# Minibinder mutants against a Pseudoclavibacter winged helix-turn-helix regulator

The target was a winged helix-turn-helix transcriptional regulator from Pseudoclavibacter, possibly a single domain of it.

Target sequence: MTQQSEDSQGPLPRITDAGFRLHYATSLFDRLIDDYLRAEWQLPATQFYALMALAAAGKEKLSVREIAEQLGISRAAAATRTRTLVEVGFASLYQDPNDRRTQRVALTERGARRLTEAWQGLDTFENALLTGIDERSLLQRINVLIDNARDVAAARQAREAR

Starting binder sequence: SDSEKYWNAIIDINFKKILGDGDPEQAKRLKKIVDKLKTMSEEEQKAYLEELAKDGDKKIAEFAKKMLRVRFG

Modelled complex:
Amino acid sequence: MTQQSEDSQGPLPRITDAGFRLHYATSLFDRLIDDYLRAEWQLPATQFYALMALAAAGKEKLSVREIAEQLGISRAAAATRTRTLVEVGFASLYQDPNDRRTQRVALTERGARRLTEAWQGLDTFENALLTGIDERSLLQRINVLIDNARDVAAARQAREAR
Amino acid sequence: SDSEKYWNAIIDINFKKILGDGDPEQAKRLKKIVDKLKTMSEEEQKAYLEELAKDGDKKIAEFAKKMLRVRFG
Repeated sequence: MTQQSEDSQGPLPRITDAGFRLHYATSLFDRLIDDYLRAEWQLPATQFYALMALAAAGKEKLSVREIAEQLGISRAAAATRTRTLVEVGFASLYQDPNDRRTQRVALTERGARRLTEAWQGLDTFENALLTGIDERSLLQRINVLIDNARDVAAARQAREAR
Repeated sequence: SDSEKYWNAIIDINFKKILGDGDPEQAKRLKKIVDKLKTMSEEEQKAYLEELAKDGDKKIAEFAKKMLRVRFG
């Protein structure tokens, strides 16, 4: 079988190759980070990333919707992660001063301590993963991909909302 | 204090989120700003950030505006 179906098949889309490699790399990275955090800090990576989003917000307590946006996940997933953080004492719920029906989320002191401890230890682990990589250049490319993905999603939502 | 360590972590987290967005000279300037913020009292930080929010460099100005919201908003 040396005759390929080149007549009926164009070149593979570029995103297929990049998309698979990106997915594979992030899956490997997430698994390694989760194993590390669980082993060293008894902290699932999903909780760690939620703690980082809340810490980055500081006194700007976040709604579940804002947490979902910060993490790039569904609102349902963000709600589940928030409930877990509250149950384990790493986050607290606050009533929105402008809308009593909306609850906002912020770190507790205990959550902030756990984040700070894990944050300081994780940096060394991640440096090994980035060996041979210019981190600033990588972040620039990743940020462009994120912006493009958001633009595509917004365009699709606008068409579908009609 | 523990409060100061927590605030310093918040500064670092927000700095790292934008570290890849600018050129190397902008990154160096942001690093100096972050280091200086960590030496200041709360009142000094607010005044410094308010001046930085007017900076001609858009990335620095937006960082300062974010930090004002995060700590003083």

All structures and binding outcomes here were predicted, and none came from measurement.

## Helix 4 and the target loop at Glu60

The first mutant put lysine in place of binder Arg69, which formed a salt bridge with target Glu60 in the starting design, the initial baseline. For this variant, the predicted interface was worse. No reliable bound arrangement emerged. Lysine keeps the charge, so arginine's reach or its broad, hydrogen-bonding tip may have mattered.

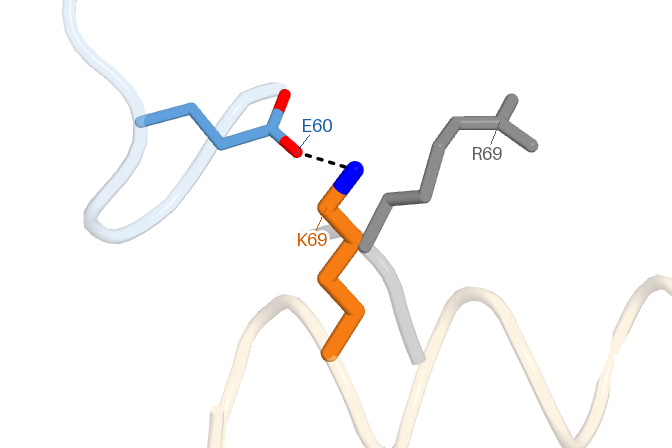
Lysine (orange) in place of binder Arg69 (gray), with target Glu60 (blue). Here and below, any dashes link polar atoms that lie close in one sampled model; the description keeps to bonds found in a majority of the models.

Alanine went in place of binder Val70, which rested against target Ala57 and shared a backbone-to-backbone hydrogen bond with Lys59. For this mutation, predicted binding was about steady, and valine stayed. The Ala57 contact disappeared while the hydrogen bond survived, suggesting that the side-chain packing added little.

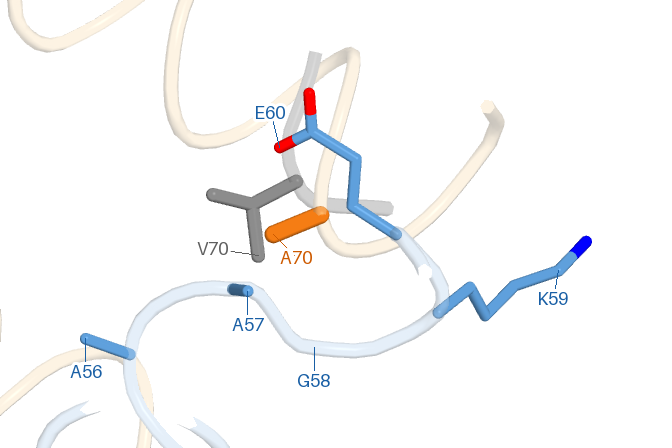
Alanine in place of binder Val70, with target Ala56, Ala57, Gly58, Lys59 and Glu60.

Tyrosine was tried in place of the same Val70, beside target Ala57 and Lys59. With tyrosine, the binder was expected to bind less tightly. Its placement on the target became uncertain, perhaps because an aromatic ring was too bulky where the two backbones met.

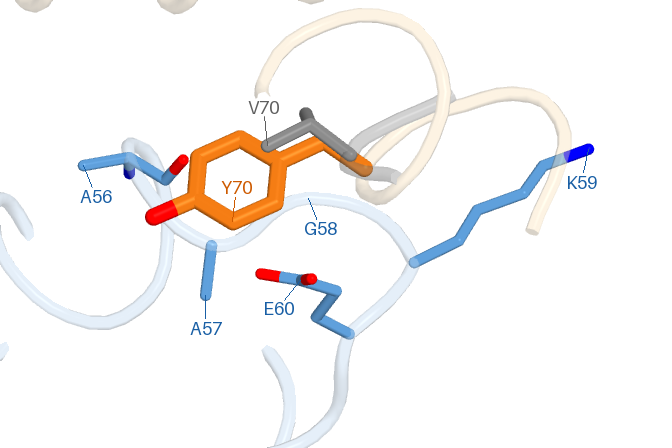
Tyrosine in place of binder Val70, overlaid on the baseline pose, with target Ala56, Ala57, Gly58, Lys59 and Glu60.

## Helix 1 and the surface around target Ala56 and Trp119

The next mutant had valine in place of binder Lys16, which lay against target Trp119 and formed a salt bridge with Asp123. The modelled interface was worse for this variant. Its contacts could not be assigned with confidence, but losing a positive charge beside an acidic residue was a plausible cause.

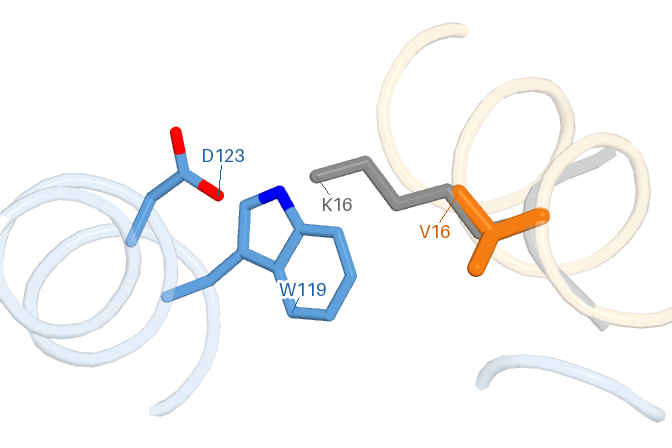
Valine in place of binder Lys16, overlaid on the baseline pose, with target Trp119 and Asp123.

Phenylalanine went in place of binder Ile10, which only grazed target Ala55, Ala56 and Gly58. Predicted binding to the target was lower. The complex had no dependable geometry, and the ring may have needed more room than this spot offered.

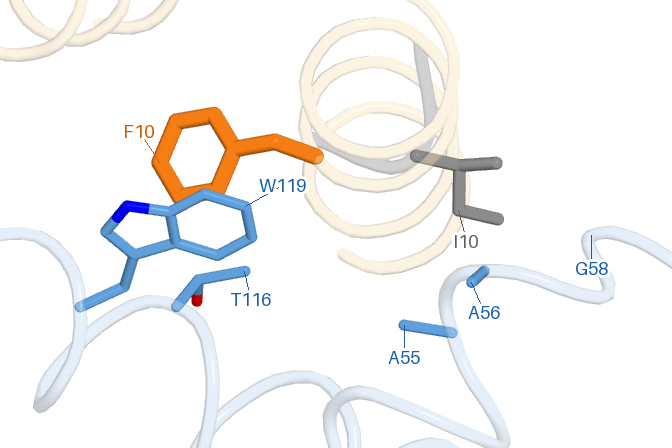
Phenylalanine in place of binder Ile10, with target Ala55, Ala56, Gly58, Thr116 and Trp119.

Another mutant carried glutamate in place of binder Asn14, which touched target Ala56 and hydrogen-bonded to its backbone. With glutamate, the binder was expected to hold less tightly. It could not be placed reliably. Asparagine's amide can donate a hydrogen bond and a charged glutamate cannot, which may explain the loss.

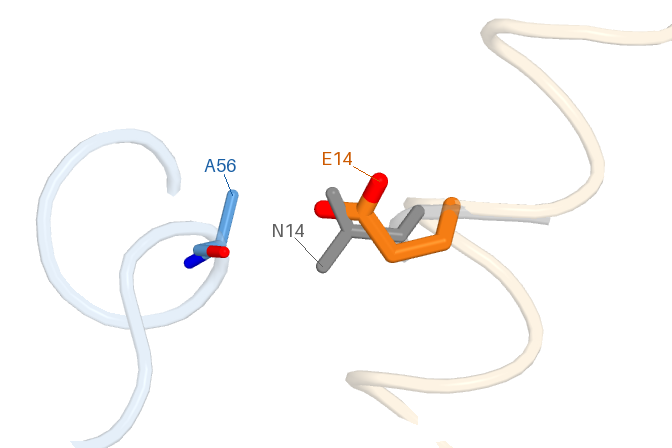
Glutamate in place of binder Asn14, with target Ala56.

Back on helix 4, histidine went in place of binder Arg69, the partner of target Glu60. For the histidine variant, the computed interface was poorer. No trustworthy binding mode appeared. Histidine is shorter and mostly neutral, so this result, like the one with lysine, pointed to a preference for arginine's long, charged side chain.

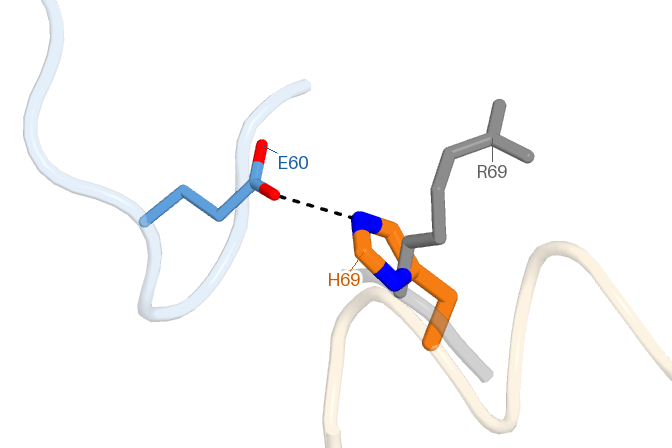
Histidine in place of binder Arg69, with target Glu60.

On helix 1, leucine was put in place of binder Ile13, which nestled against target Met52, Ala56 and Trp119. Computed binding was roughly unchanged, and isoleucine stayed. Leucine kept Ala56 and Trp119 and traded Met52 for Ala55, while binder Lys16 lost its contacts with target Trp119 and Asp123. Either aliphatic side chain seemed able to cover this nonpolar patch.

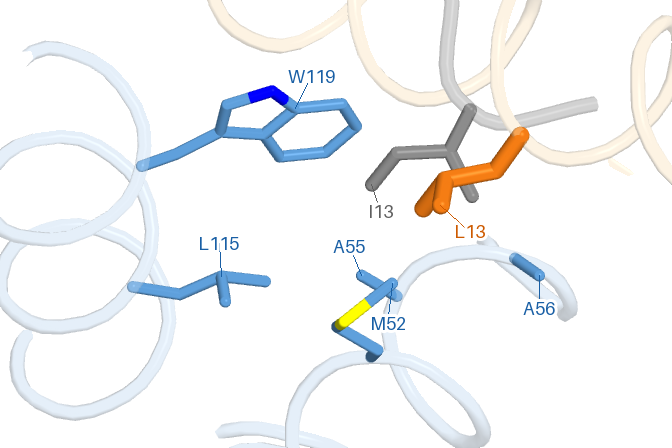
Leucine in place of binder Ile13, with target Met52, Ala55, Ala56, Leu115 and Trp119.

Histidine went in place of binder Tyr6, whose ring leaned on target Leu107 and Ala112. With this mutation, the binder was expected to bind less tightly. The bound position was left in doubt. A smaller, more polar ring probably suited those nonpolar residues less well.

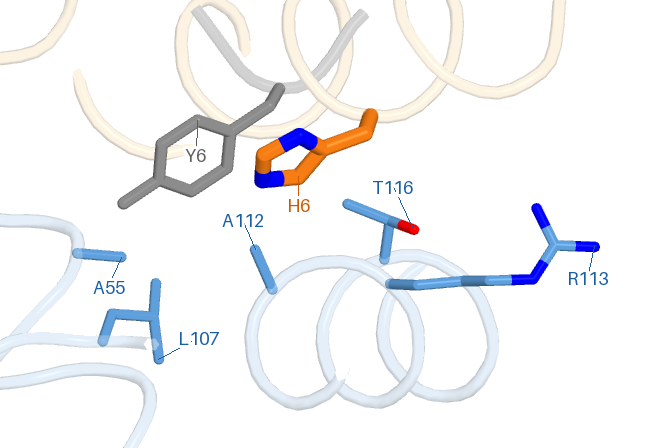
Histidine in place of binder Tyr6, with target Ala55, Leu107, Ala112, Arg113 and Thr116.

## The loop near target Arg136 and the face of helix 1

Leucine was introduced in place of Gly22, a binder loop residue whose backbone hydrogen-bonded to target Arg136 and Gln140. For this variant, the predicted interface was far better, and it became the baseline. Leu22 kept only the backbone bond to Arg136, while binder Lys16 gained a salt bridge with target Glu135 and left Trp119. These contacts did not readily explain so large a gain. Leucine is less flexible than glycine and may have steadied the loop.

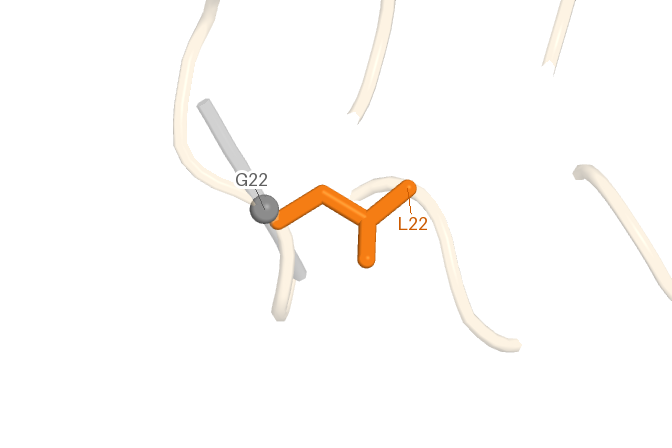
Leucine in place of binder Gly22, with no target residue near enough to be drawn.

The next mutant added leucine in place of binder Ala9, which touched target Trp119. Predicted binding was higher, and the mutation joined Leu22 in the baseline. Leu9 reached target Leu115 and Thr116 as well as Trp119, and binder Tyr6 picked up target Ala55. The larger hydrophobic side chain likely filled space that alanine had left open.

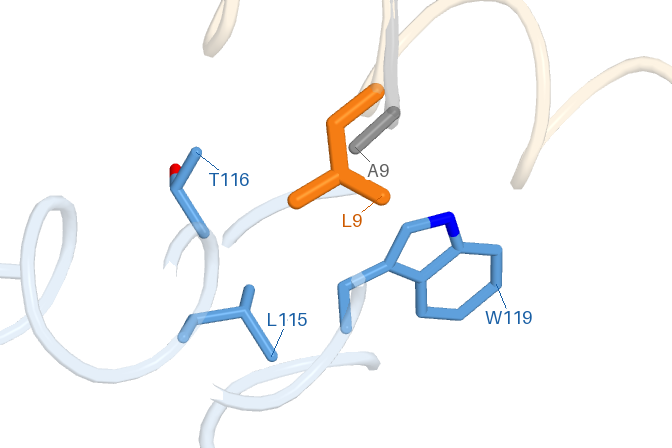
Leucine in place of binder Ala9, with target Leu115, Thr116 and Trp119.

In the loop, glutamate went in place of binder Asp23, which made only glancing contact with target Arg136. The binder was expected to bind about as tightly, and aspartate was retained. Glutamate brushed Arg136 just as lightly, so extra length with the same charge apparently offered nothing.

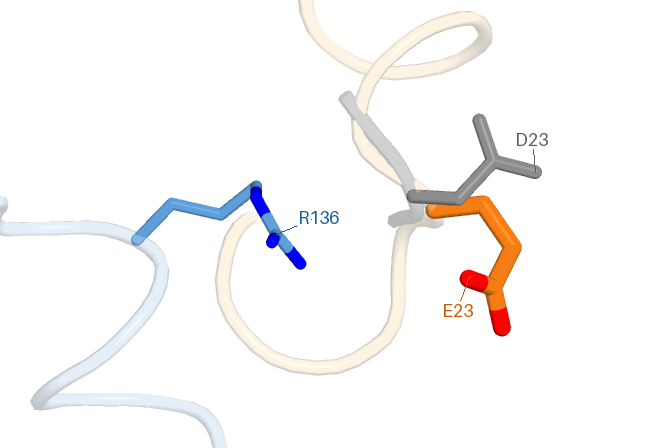
Glutamate in place of binder Asp23, with target Arg136.

Near the end of helix 1, serine was put in place of binder Gly20, which skimmed target Arg136, Leu139, Gln140 and Asn143. For the serine variant, the modelled interface was worse. Ser20 only grazed Asn143, binder Asp21 lost its hydrogen bond to that residue, and binder Ile13 came away from target Trp119. Even a small side chain may have nudged the helix out of position.

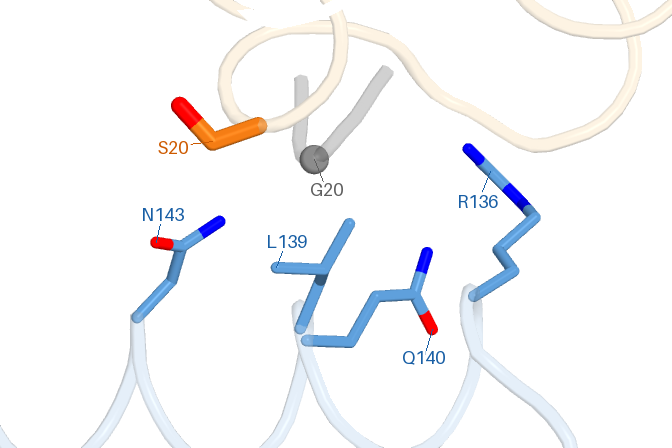
Serine in place of binder Gly20, with target Arg136, Leu139, Gln140 and Asn143.

Valine went in place of binder Ile10, which by then sat against target Ala55. For this mutation, computed binding was higher, and Val10 was carried forward with Leu9 and Leu22. Valine touched the same alanine, so the contacts did not account for the gain. Taken with the phenylalanine result, it suggested a tight spot suited to a compact side chain.

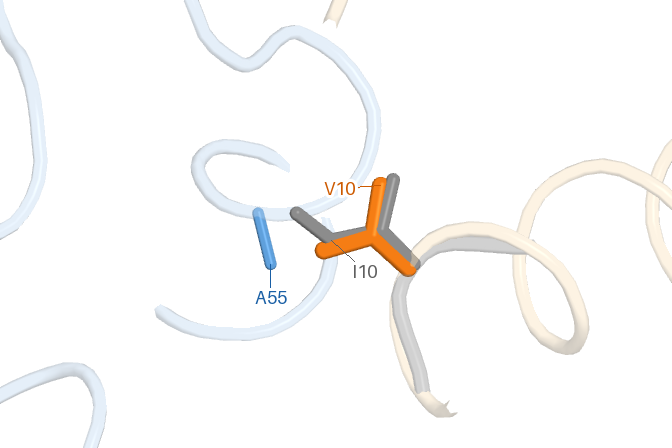
Valine in place of binder Ile10, with target Ala55.

Glutamine was then tried in place of binder Gly20, still in faint contact with target Arg136, Leu139, Gln140 and Asn143. With glutamine, the binder was expected to bind less tightly. Gln20 scarcely reached Asn143, binder Asp21 lost its bond to that residue, and binder Leu19 parted from target Glu135 and Leu139. Added bulk again seemed to disturb the neighboring contacts.

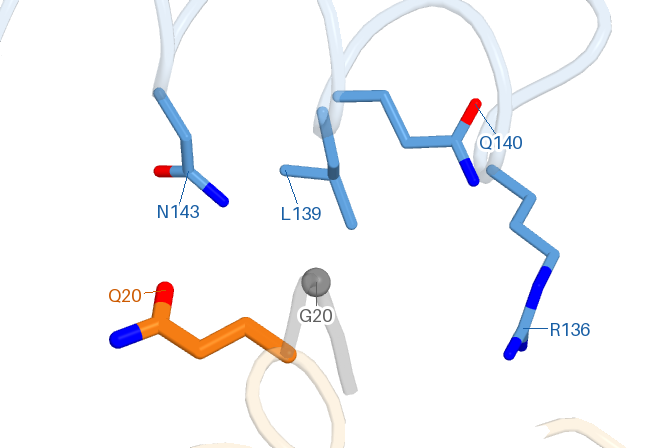
Glutamine in place of binder Gly20, with target Arg136, Leu139, Gln140 and Asn143.

Phenylalanine went in place of binder Asn14, which lay against target Ala56 and bonded to its backbone. The predicted interface was far worse for this variant. The ring touched Ala56 but made no hydrogen bond. Binder Val10 also lost target Ala55, and binder Ile13 lost target Ala56 and Trp119. As with glutamate, a hydrogen-bond donor was gone, and the ring may additionally have wedged the helix away.

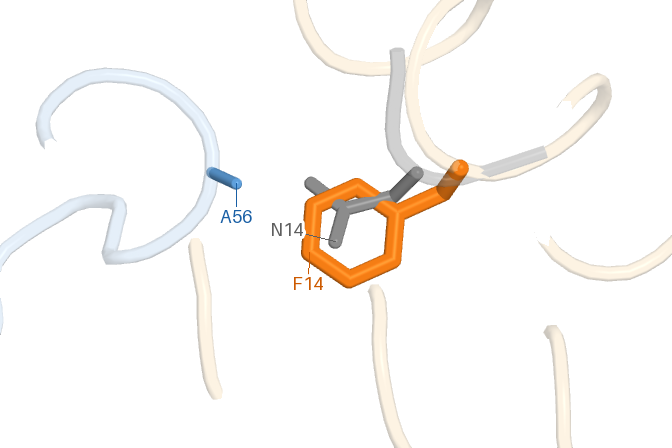
Phenylalanine in place of binder Asn14, with target Ala56.

Serine in place of binder Gly20 was tested again, now with Val10 present and the glycine still skimming target Arg136, Leu139, Gln140 and Asn143. Modelled binding was lower. This time Ser20 hydrogen-bonded to Asn143, but binder Asp21 lost its own bond there and binder Leu19 left target Glu135. The new bond apparently did not repay the disturbance.

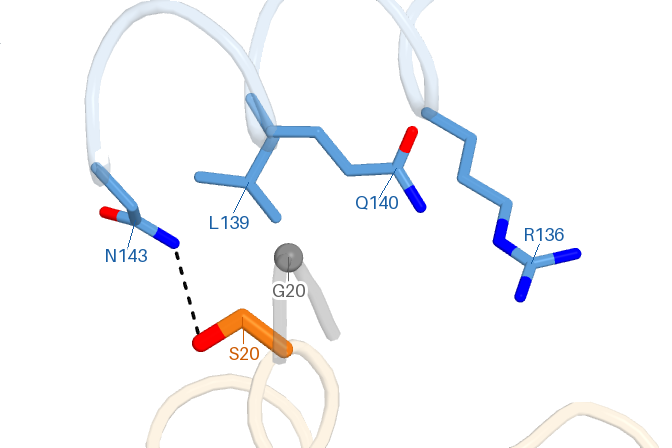
Serine in place of binder Gly20, with target Arg136, Leu139, Gln140 and Asn143.

## Helices 4 and 1 beside the target's glutamates

Isoleucine went in place of binder Val70, which still contacted target Ala57 and the backbone of Lys59. The binder was expected to bind about as tightly, so valine remained. Ile70 kept both contacts and also reached target Gly58 and Glu60, but binder Lys66 lost its salt bridge to Glu60. The gain and loss may have cancelled out.

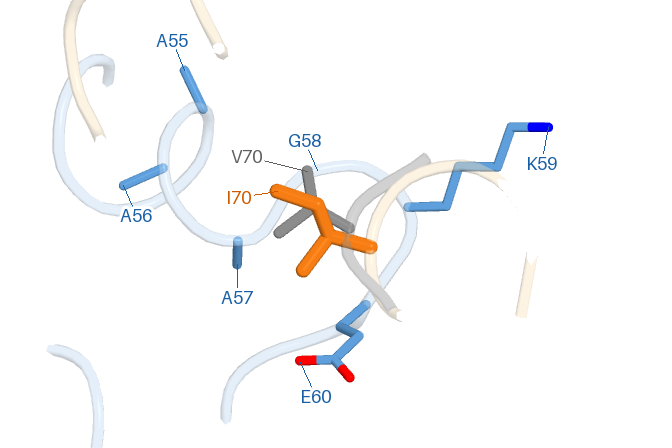
Isoleucine in place of binder Val70, with target Ala55, Ala56, Ala57, Gly58, Lys59 and Glu60.

Glutamate was put in place of binder Lys16, which in this baseline formed a salt bridge with target Glu126. For the glutamate variant, the computed interface was worse. Glu16 sat close to target Glu126 and Glu135, and the bridge from binder Lys66 to target Glu60 was lost. Repulsion between like charges was a likely cause, and the earlier valine result also fitted a preference for positive charge here.

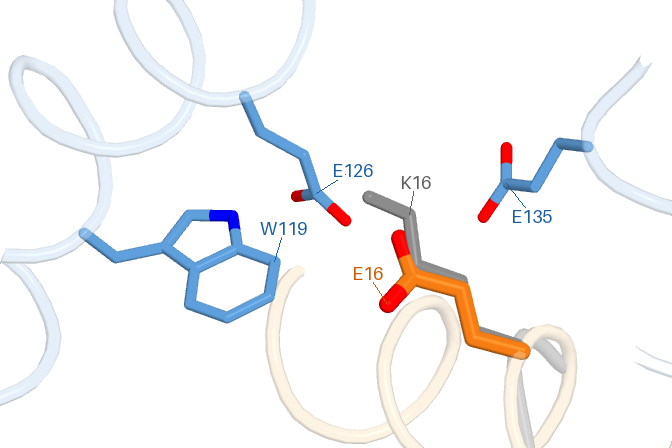
Glutamate in place of binder Lys16, with target Trp119, Glu126 and Glu135.

## The whole interface

The best design had leucine in place of Ala9, valine in place of Ile10 and leucine in place of Gly22. It was predicted to bind far better than the start, and its interface was modelled with confidence.

Final binder sequence: SDSEKYWNLVIDINFKKILGDLDPEQAKRLKKIVDKLKTMSEEEQKAYLEELAKDGDKKIAEFAKKMLRVRFG

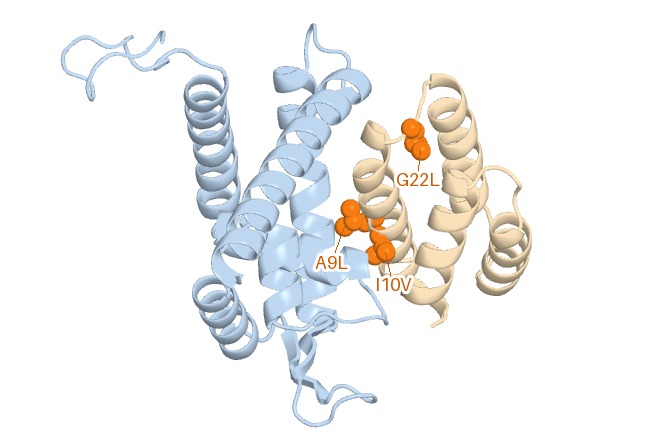
The final complex, with the target pale blue, the binder pale orange and the side chains that differ from the start as orange spheres.

The predictions favored a closely fitted hydrophobic face on binder helix 1. This meant tyrosine at position 6 against target Ala55, Leu107 and Ala112, leucine at 9 against Leu115 and Trp119, a compact valine at 10 against Ala55, and isoleucine or leucine at 13 against Ala56 and Trp119. Beside that face, they favored asparagine at 14 for its bond to the target backbone and lysine at 16 near the target's acidic residues.

Around the binder loop, the preferred pattern was glycine at 20, leaving Leu19 and Asp21 in contact with the target, and leucine at 22, which gave the largest predicted gain. On helix 4, it was arginine at 69 paired with target Glu60, and a small or medium aliphatic residue at 70 with its backbone bonded to target Lys59.

The predictions argued against aromatic rings at binder positions 10, 14 and 70, glutamate at 14 or 16, valine at 16, histidine at 6, serine or glutamine at 20, and lysine or histidine as substitutes for Arg69.